The site on this nuclear transport factor 2 family protein posed a mixed chemical problem. An exposed strand edge offered backbone groups for hydrogen bonding, while the start of a neighbouring helix set greasy side chains among polar and acidic ones. A 64-residue minibinder had to accommodate both. All structures here were computed, and each outcome reflects a prediction about the interface rather than a measured affinity.

Target: MSDFAGVQDVLRKYFDALYTCDVDLLAEVFHPRAIYATADETPPLYRDMPTYFEVVRGRTPPAASADPRRDIIDEIAFAGDNAAAARVRCTLGARDFVDLLTLVREDGRWRIIAKVFQIIEKG

Starting binder: NPNRPSYVRYILYDDDGEIVLTLSVIGPDGELSADDRRALVEQLGVVLAEITDSDGNTRRERLR

Computed backbone of the complex, before any changes:
């Protein structure tokens, strides 16, 4: 019954992976079947995990310029033992993000199965 | 429907009185595990929970 702690650990790793562009860590926290979607780009972005990971691999990490971090978990909702949703915020460079993340637990392991998000330009 | 979803909602506060997390469990009533309580206290600085059950009854519980 450490569902909060388990989900929190995945979310912390998610934030760390994006800050450092650590694709191996990112692959640990995403389900292989996960979807990535935002309608805040033109055209909207829909990516599978291999595509998303290659995009992250090609980024200059925010950590390289010691960019300020603001990683916030606002809400976690559990549906039974094996499903969760989280609303989180993070800052990566000039952008703020509000992520709606859906997670599944399989064999005691939480992983993100959907990332649907808002992009906020800071100026 | 006798299996209608029910939930317990925690509004979690730090020692400054600020909300640091809203946590919901959809399904049969559940309690936070000892590990979850420890993580909330140690990692988020939670001191107080406002807990609303599926019947809408609210109580407060100190975690620290």
């Amino acid at each position: 019954m450490s569902d909060f702690a388990g989900v929190q650990d995945v979310l912390r790793k998610y934030f760390d992976a994006l800050y450092t562009c650590d694709v191996d860590l990112l692959a640990e926290v995403f389900h292989p079947r996960a979807i990535y979607a935002t309608a805040d780009e033109t055209p909207p972005l829909y990516r599978d995990m291999p595509t998303y990971f290659e995009v992250v691999r090609g980024r200059t990490p925010p950590a390289a310029s010691a960019d300020p971090r603001r990683d916030i978990i606002d809400e976690i909702a559990f549906a039974g033992d094996n499903a969760a949703a989280a609303r989180v915020r993070c800052t990566l460079g000039a952008r703020d993000f509000v992520d709606l993340l859906t997670l599944v637990r399989e064999d005691g392991r939480w992983r993100i199965i959907a990332k649907v998000f808002q992009i906020i330009e800071k100026g | 429907n006798p299996n209608r979803p029910s939930y317990v909602r925690y509004i979690l506060y730090d020692d400054d009185g600020e909300i640091v997390l809203t946590l919901s469990v959809i399904g049969p009533d559940g309690e936070l595990s000892a590990d979850d309580r420890r993580a909330l206290v140690e990692q988020l600085g939670v001191v107080l929970a406002e807990i609303t059950d599926s019947d809408g009854n609210t109580r407060r519980e100190r975690l620290r």

In the starting model, the binder's second strand paired with the target strand running from I73 to A79, and its first helix lay against the target's F4, A5 and Q8. Each mutant was made from the running best and compared with it.

The first mutant combined L21F and T22W in the binder's strand. L21 had rested against the target's F4, I73 and E75, while T22 had touched E75 and made backbone hydrogen bonds with D74 and I76. Predicted affinity decreased sharply, and the starting design was kept. The complex could not be modelled with confidence, so the new contacts were unknown. Adjacent large rings may have obstructed strand pairing.

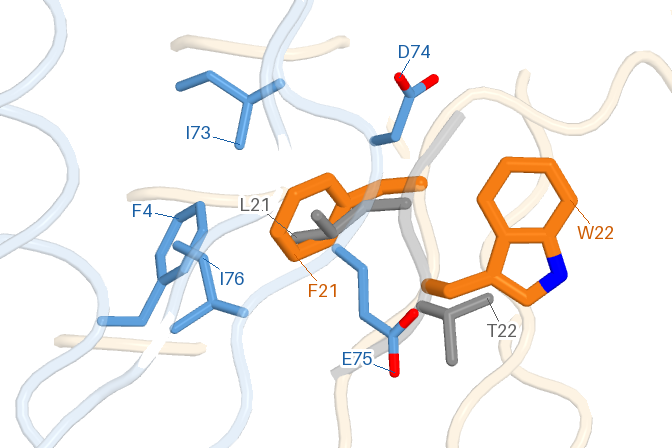
L21F and T22W near the target's F4 and I73 to I76, with old side chains in gray, new ones in orange and target residues in blue. These views use one predicted model apiece and draw its polar contacts as dashes; the description keeps to bonds found in a majority of the models.

D35R and Q43R changed the binder's helix, where D35 had lacked a stable partner and Q43 had touched the target's Q8. The pair was expected to enhance affinity greatly and became the running best. R35 formed a salt bridge with the target's D3. R43 formed another with D9, hydrogen-bonded to Q8 and lay against A5, though it also approached the target's positive R12. Matching the acidic residues probably helped, but the two arginines' shares could not be separated.

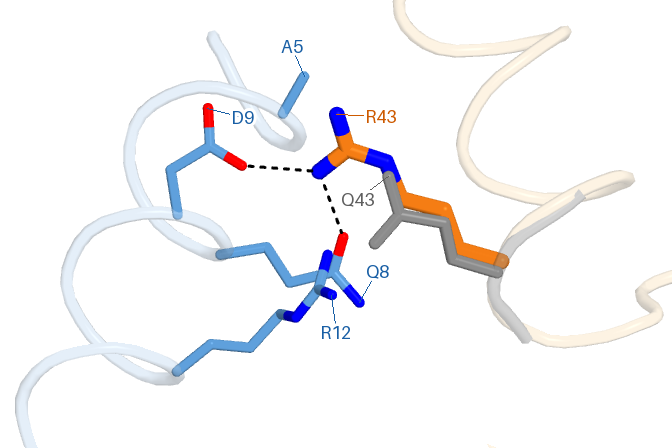
Q43R with the target's A5, Q8, D9 and R12.

L23I altered a binder strand residue that had contacted the target's I76 and F78. Predicted affinity increased, and the mutation was carried forward. I23 kept F78 and reached F4 in place of I76. Isoleucine branches close to the backbone, which suits a strand, and its shape may have fitted these aromatic rings better.

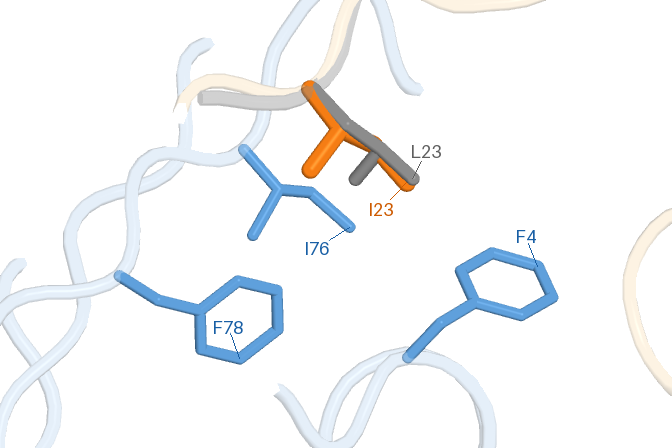
L23I with the target's F4, I76 and F78.

Next came S33K and A39L. The binder's loop residue S33 had only grazed the target's S2, and its helix residue A39 had sat against F4. This mutant was expected to reduce affinity and was set aside. K33 found no lasting partner and L39 still met F4, but the binder's D36 and R43 lost hydrogen bonds to the target backbone. The larger leucine may have nudged the helices apart, although the lysine could also have contributed.

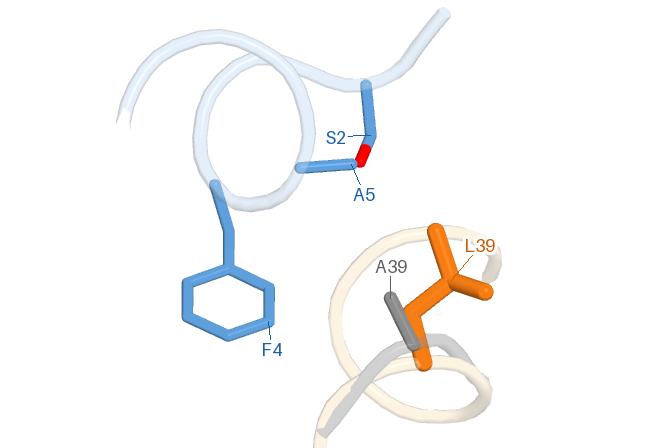
A39L with the target's S2, F4 and A5.

R43F and L44I were tried together in the binder's helix. R43 had bonded with the target's A5, Q8 and D9, and L44 had touched F4. Predicted affinity decreased, so neither was kept. I44 still reached F4, while F43 merely leaned on Q8. A ring cannot replace arginine's salt bridge and hydrogen bonds, which was a likely cost.

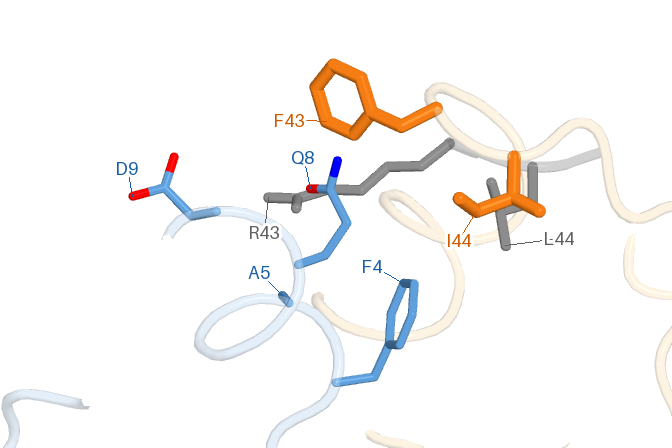
R43F and L44I with the target's F4, A5, Q8 and D9.

I23G and L40F removed one binder side chain and enlarged another. I23 had contacted the target's F4 and F78, and L40 had contacted F4. Predicted affinity was essentially unchanged, and the running best stood. G23 only brushed E75 and I76, F40 stayed on F4, and the binder's V25 gained contact with S2 and F78. The added ring and V25 may have compensated for the missing isoleucine.

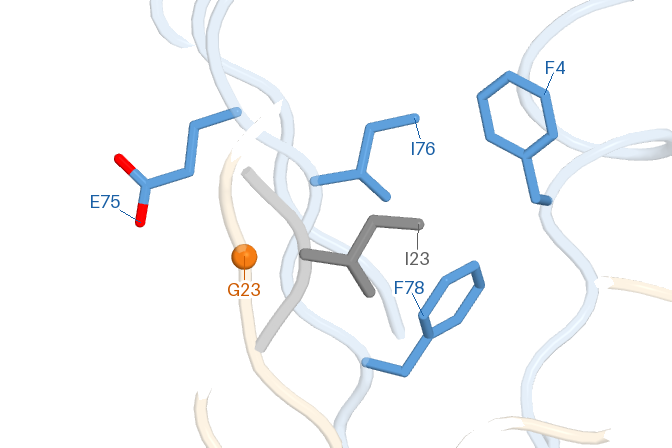
I23G with the target's F4, E75, I76 and F78.

Another mutant paired S33K with L44F, replacing the binder serine that skimmed the target's S2 and a leucine that rested on F4. A large decrease in predicted affinity followed, and it was dropped. K33 touched the target's M1, and F44 spread across F4, Q8 and I73. However, the binder's L21 lost E75 and I76, and its D36 lost a hydrogen bond to S2. The ring may have won its contacts by crowding existing ones.

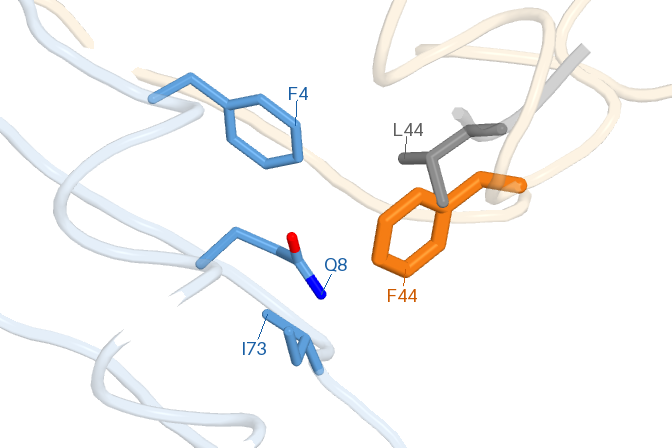
L44F with the target's F4, Q8 and I73.

D36S shortened a binder helix residue that had hydrogen-bonded to the target's S2 and the backbone of D3 and F4, despite the nearby negative charge of D3. This mutation alone was expected to reduce affinity greatly and was not kept. S36 still bonded to the backbone of S2, F4 and A5, but the binder's L21 and R43 lost contacts. Backbone NH groups are exposed at the start of a helix, and a charged carboxylate probably capped those of the target better than a hydroxyl could.

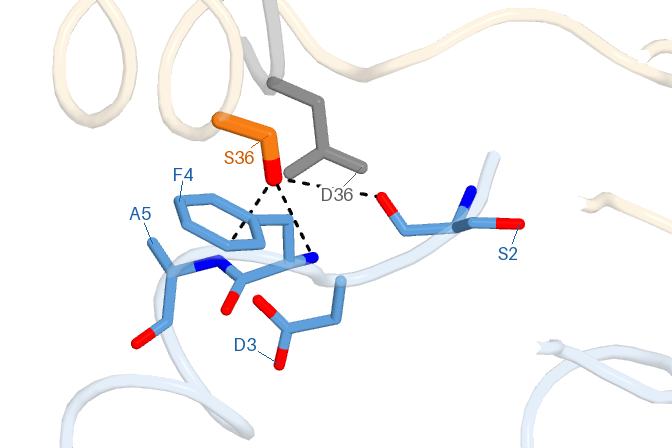
D36S with the target's S2, D3, F4 and A5.

L21M and I26Y changed both ends of the binder's pairing segment. L21 had touched the target's F4, I73, E75 and I76, and I26 had made a backbone hydrogen bond with F78. Predicted affinity hardly moved, leaving the running best in place. M21 retained all but E75, and Y26 kept the backbone bond without adding contacts. Flexible methionine seemed a passable substitute for leucine here.

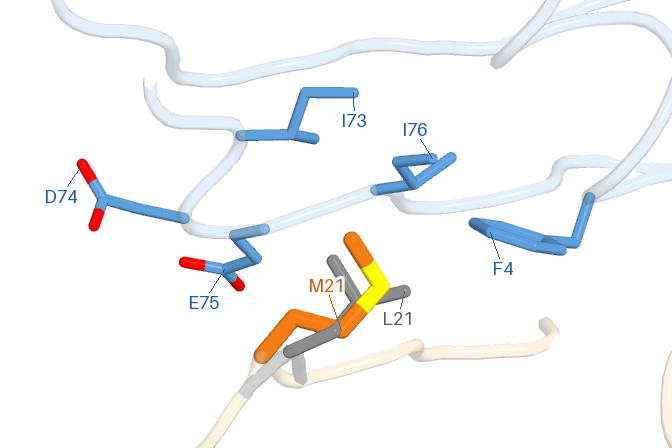
L21M with the target's F4 and I73 to I76.

L21A trimmed the same binder leucine, which had spanned the target's F4, I73, E75 and I76. Predicted affinity decreased steeply, and leucine was retained. A21 came only into faint contact with I73 and D74. With no accompanying mutation, the likely cause was the lost hydrophobic packing between the target's helix and strand.

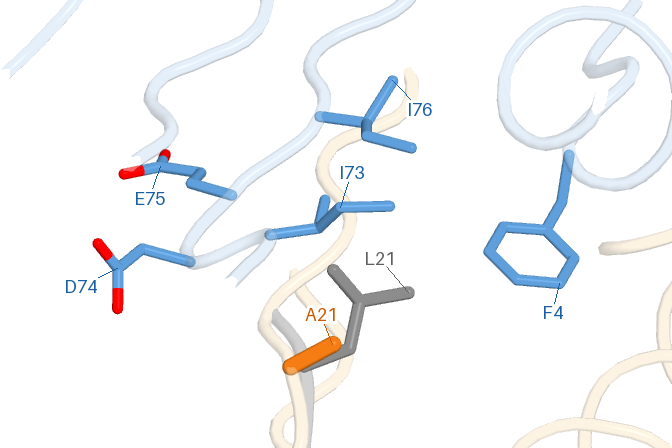
L21A with the target's F4 and I73 to I76.

S24V and I26F also lay in the binder's strand. S24 had paired with the backbone of the target's I76 and F78 and touched A77, while I26 had paired with F78. The mutant was expected to enhance affinity and became the running best. V24 preserved the serine's contacts, and F26 added one with A79. Valine favors strands and offers A77 a nonpolar neighbour, and the ring may have covered more of the target, so either could have helped.

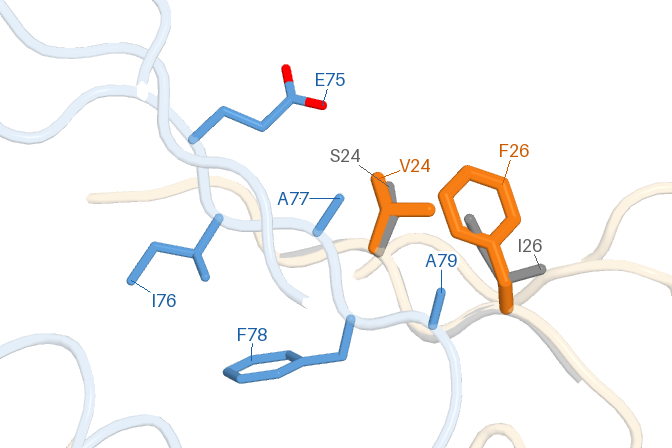
S24V and I26F with the target's E75 to A79.

R35M and L44F replaced the binder arginine that bridged to the target's D3 and the leucine beside F4. Predicted affinity decreased, and both were discarded. M35 had no persistent contact. F44 again reached F4, Q8 and I73, and again the binder's L21 lost E75 and I76. That repetition supported the idea of crowding, though the missing salt bridge could also have mattered.

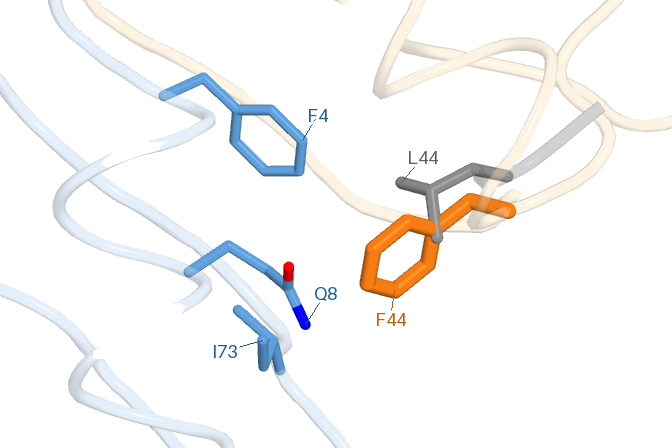
L44F with the target's F4, Q8 and I73.

In the L32F and R43D mutant, the binder gave up a loop leucine that had scarcely reached the target's S2 and the arginine that had engaged A5, Q8 and D9. The combination was expected to reduce affinity and was not adopted. F32 touched the target's M1, and D43 turned to R12 for a salt bridge. That pairing apparently did not repay the loss of arginine's wider network, although L32F clouded the comparison.

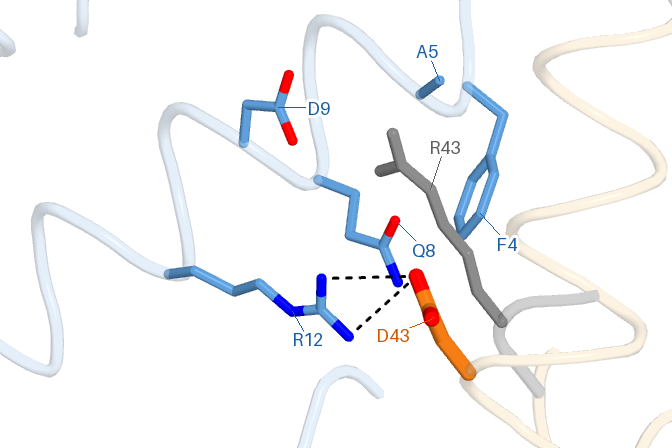
R43D with the target's F4, A5, Q8, D9 and R12.

L21M was then combined with V25T. The binder's L21 had contacted the target's F4, I73, E75 and I76, while V25 had been marginally close to S2 and F78. Predicted affinity decreased, so the running best remained. Both new residues reproduced the old contacts, though the binder's F26 lost A79. The contacts did little to explain this result. Since methionine had appeared in a neutral mutant, the more polar threonine was a tentative suspect.

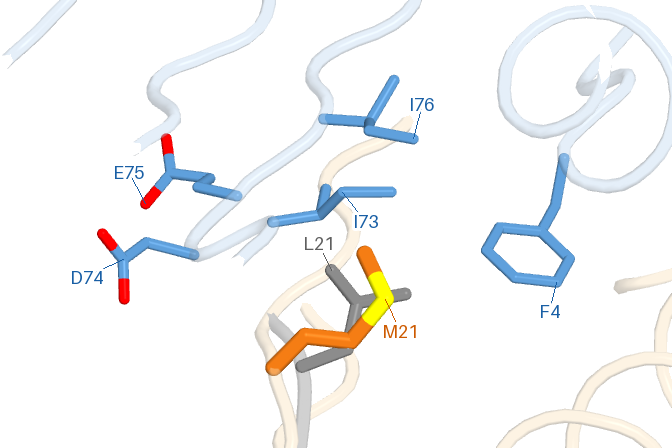
L21M with the target's F4 and I73 to I76.

L21F and S33G replaced that same binder leucine, set against the target's F4 and strand, and the loop serine at the fringe of S2. They were expected to reduce affinity severely and were rejected. F21 touched F4, I73, D74 and I76, and G33 remained peripheral, but the binder's R35 lost its salt bridge with D3. A rigid ring may have fitted poorly, as the first mutant also suggested, or glycine may have loosened the loop.

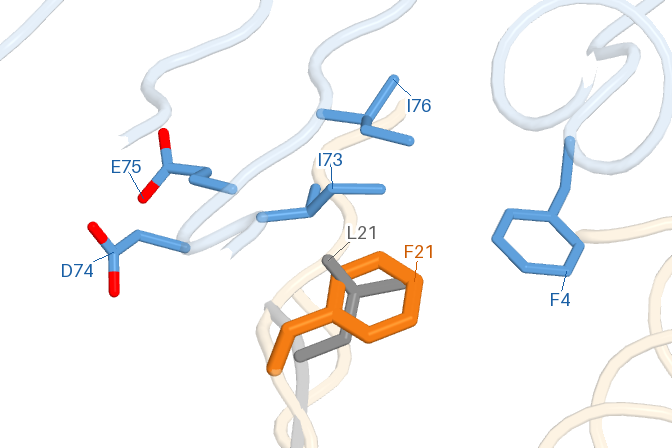
L21F with the target's F4 and I73 to I76.

L32F and D36T altered the binder's loop and helix. L32 had just reached the target's S2, and D36 had hydrogen-bonded to S2 and the backbone of D3, F4 and A5. Predicted affinity decreased greatly, and the running best was unchanged. F32 touched M1, while T36 touched M1 and F4 without making any of those bonds. Together with D36S, this pointed to the loss of the carboxylate as the likely cause.

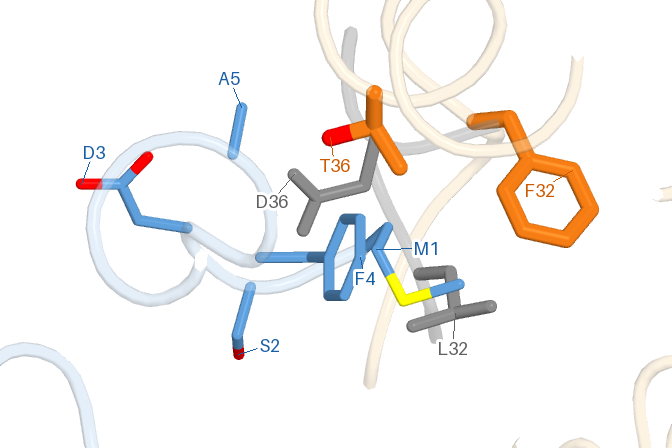
D36T and L32F with the target's M1 to A5.

The best design overall carried L23I, S24V, I26F, D35R and Q43R. Its interface was modelled with confidence, and its predicted affinity was far higher than that of the start.

Final binder: NPNRPSYVRYILYDDDGEIVLTIVVFGPDGELSARDRRALVERLGVVLAEITDSDGNTRRERLR

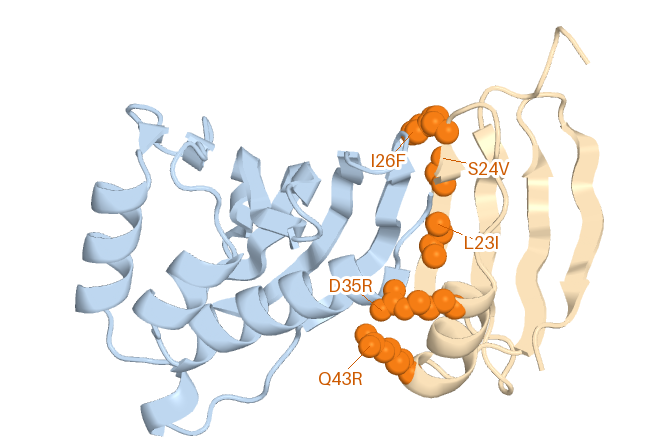
The final complex, with the target in pale blue, the binder in pale orange and side chains that differ from the start as orange spheres.

The predictions favored a binder that paired with the target's D74, I76 and F78 backbone through positions 22, 24 and 26, with valine at 24 and phenylalanine at 26 improving the design as a pair. They favored an aliphatic surround for the target's F4, made of L21, I23, A39, L40 and L44. Position 21 needed a medium-sized hydrophobic side chain, and isoleucine outperformed leucine at 23. On the polar side, they favored aspartate at 36 to cap the target's helix, and arginines at 35 and 43 facing its D3 and D9.

The clearest changes to avoid were alanine at 21 and serine at 36. Phenylalanine at 21 or 44, leucine at 39, threonine at 36 and replacements for either arginine also accompanied lower predicted affinity, though always alongside another mutation. Extra contacts with the target's M1 never came with a predicted gain.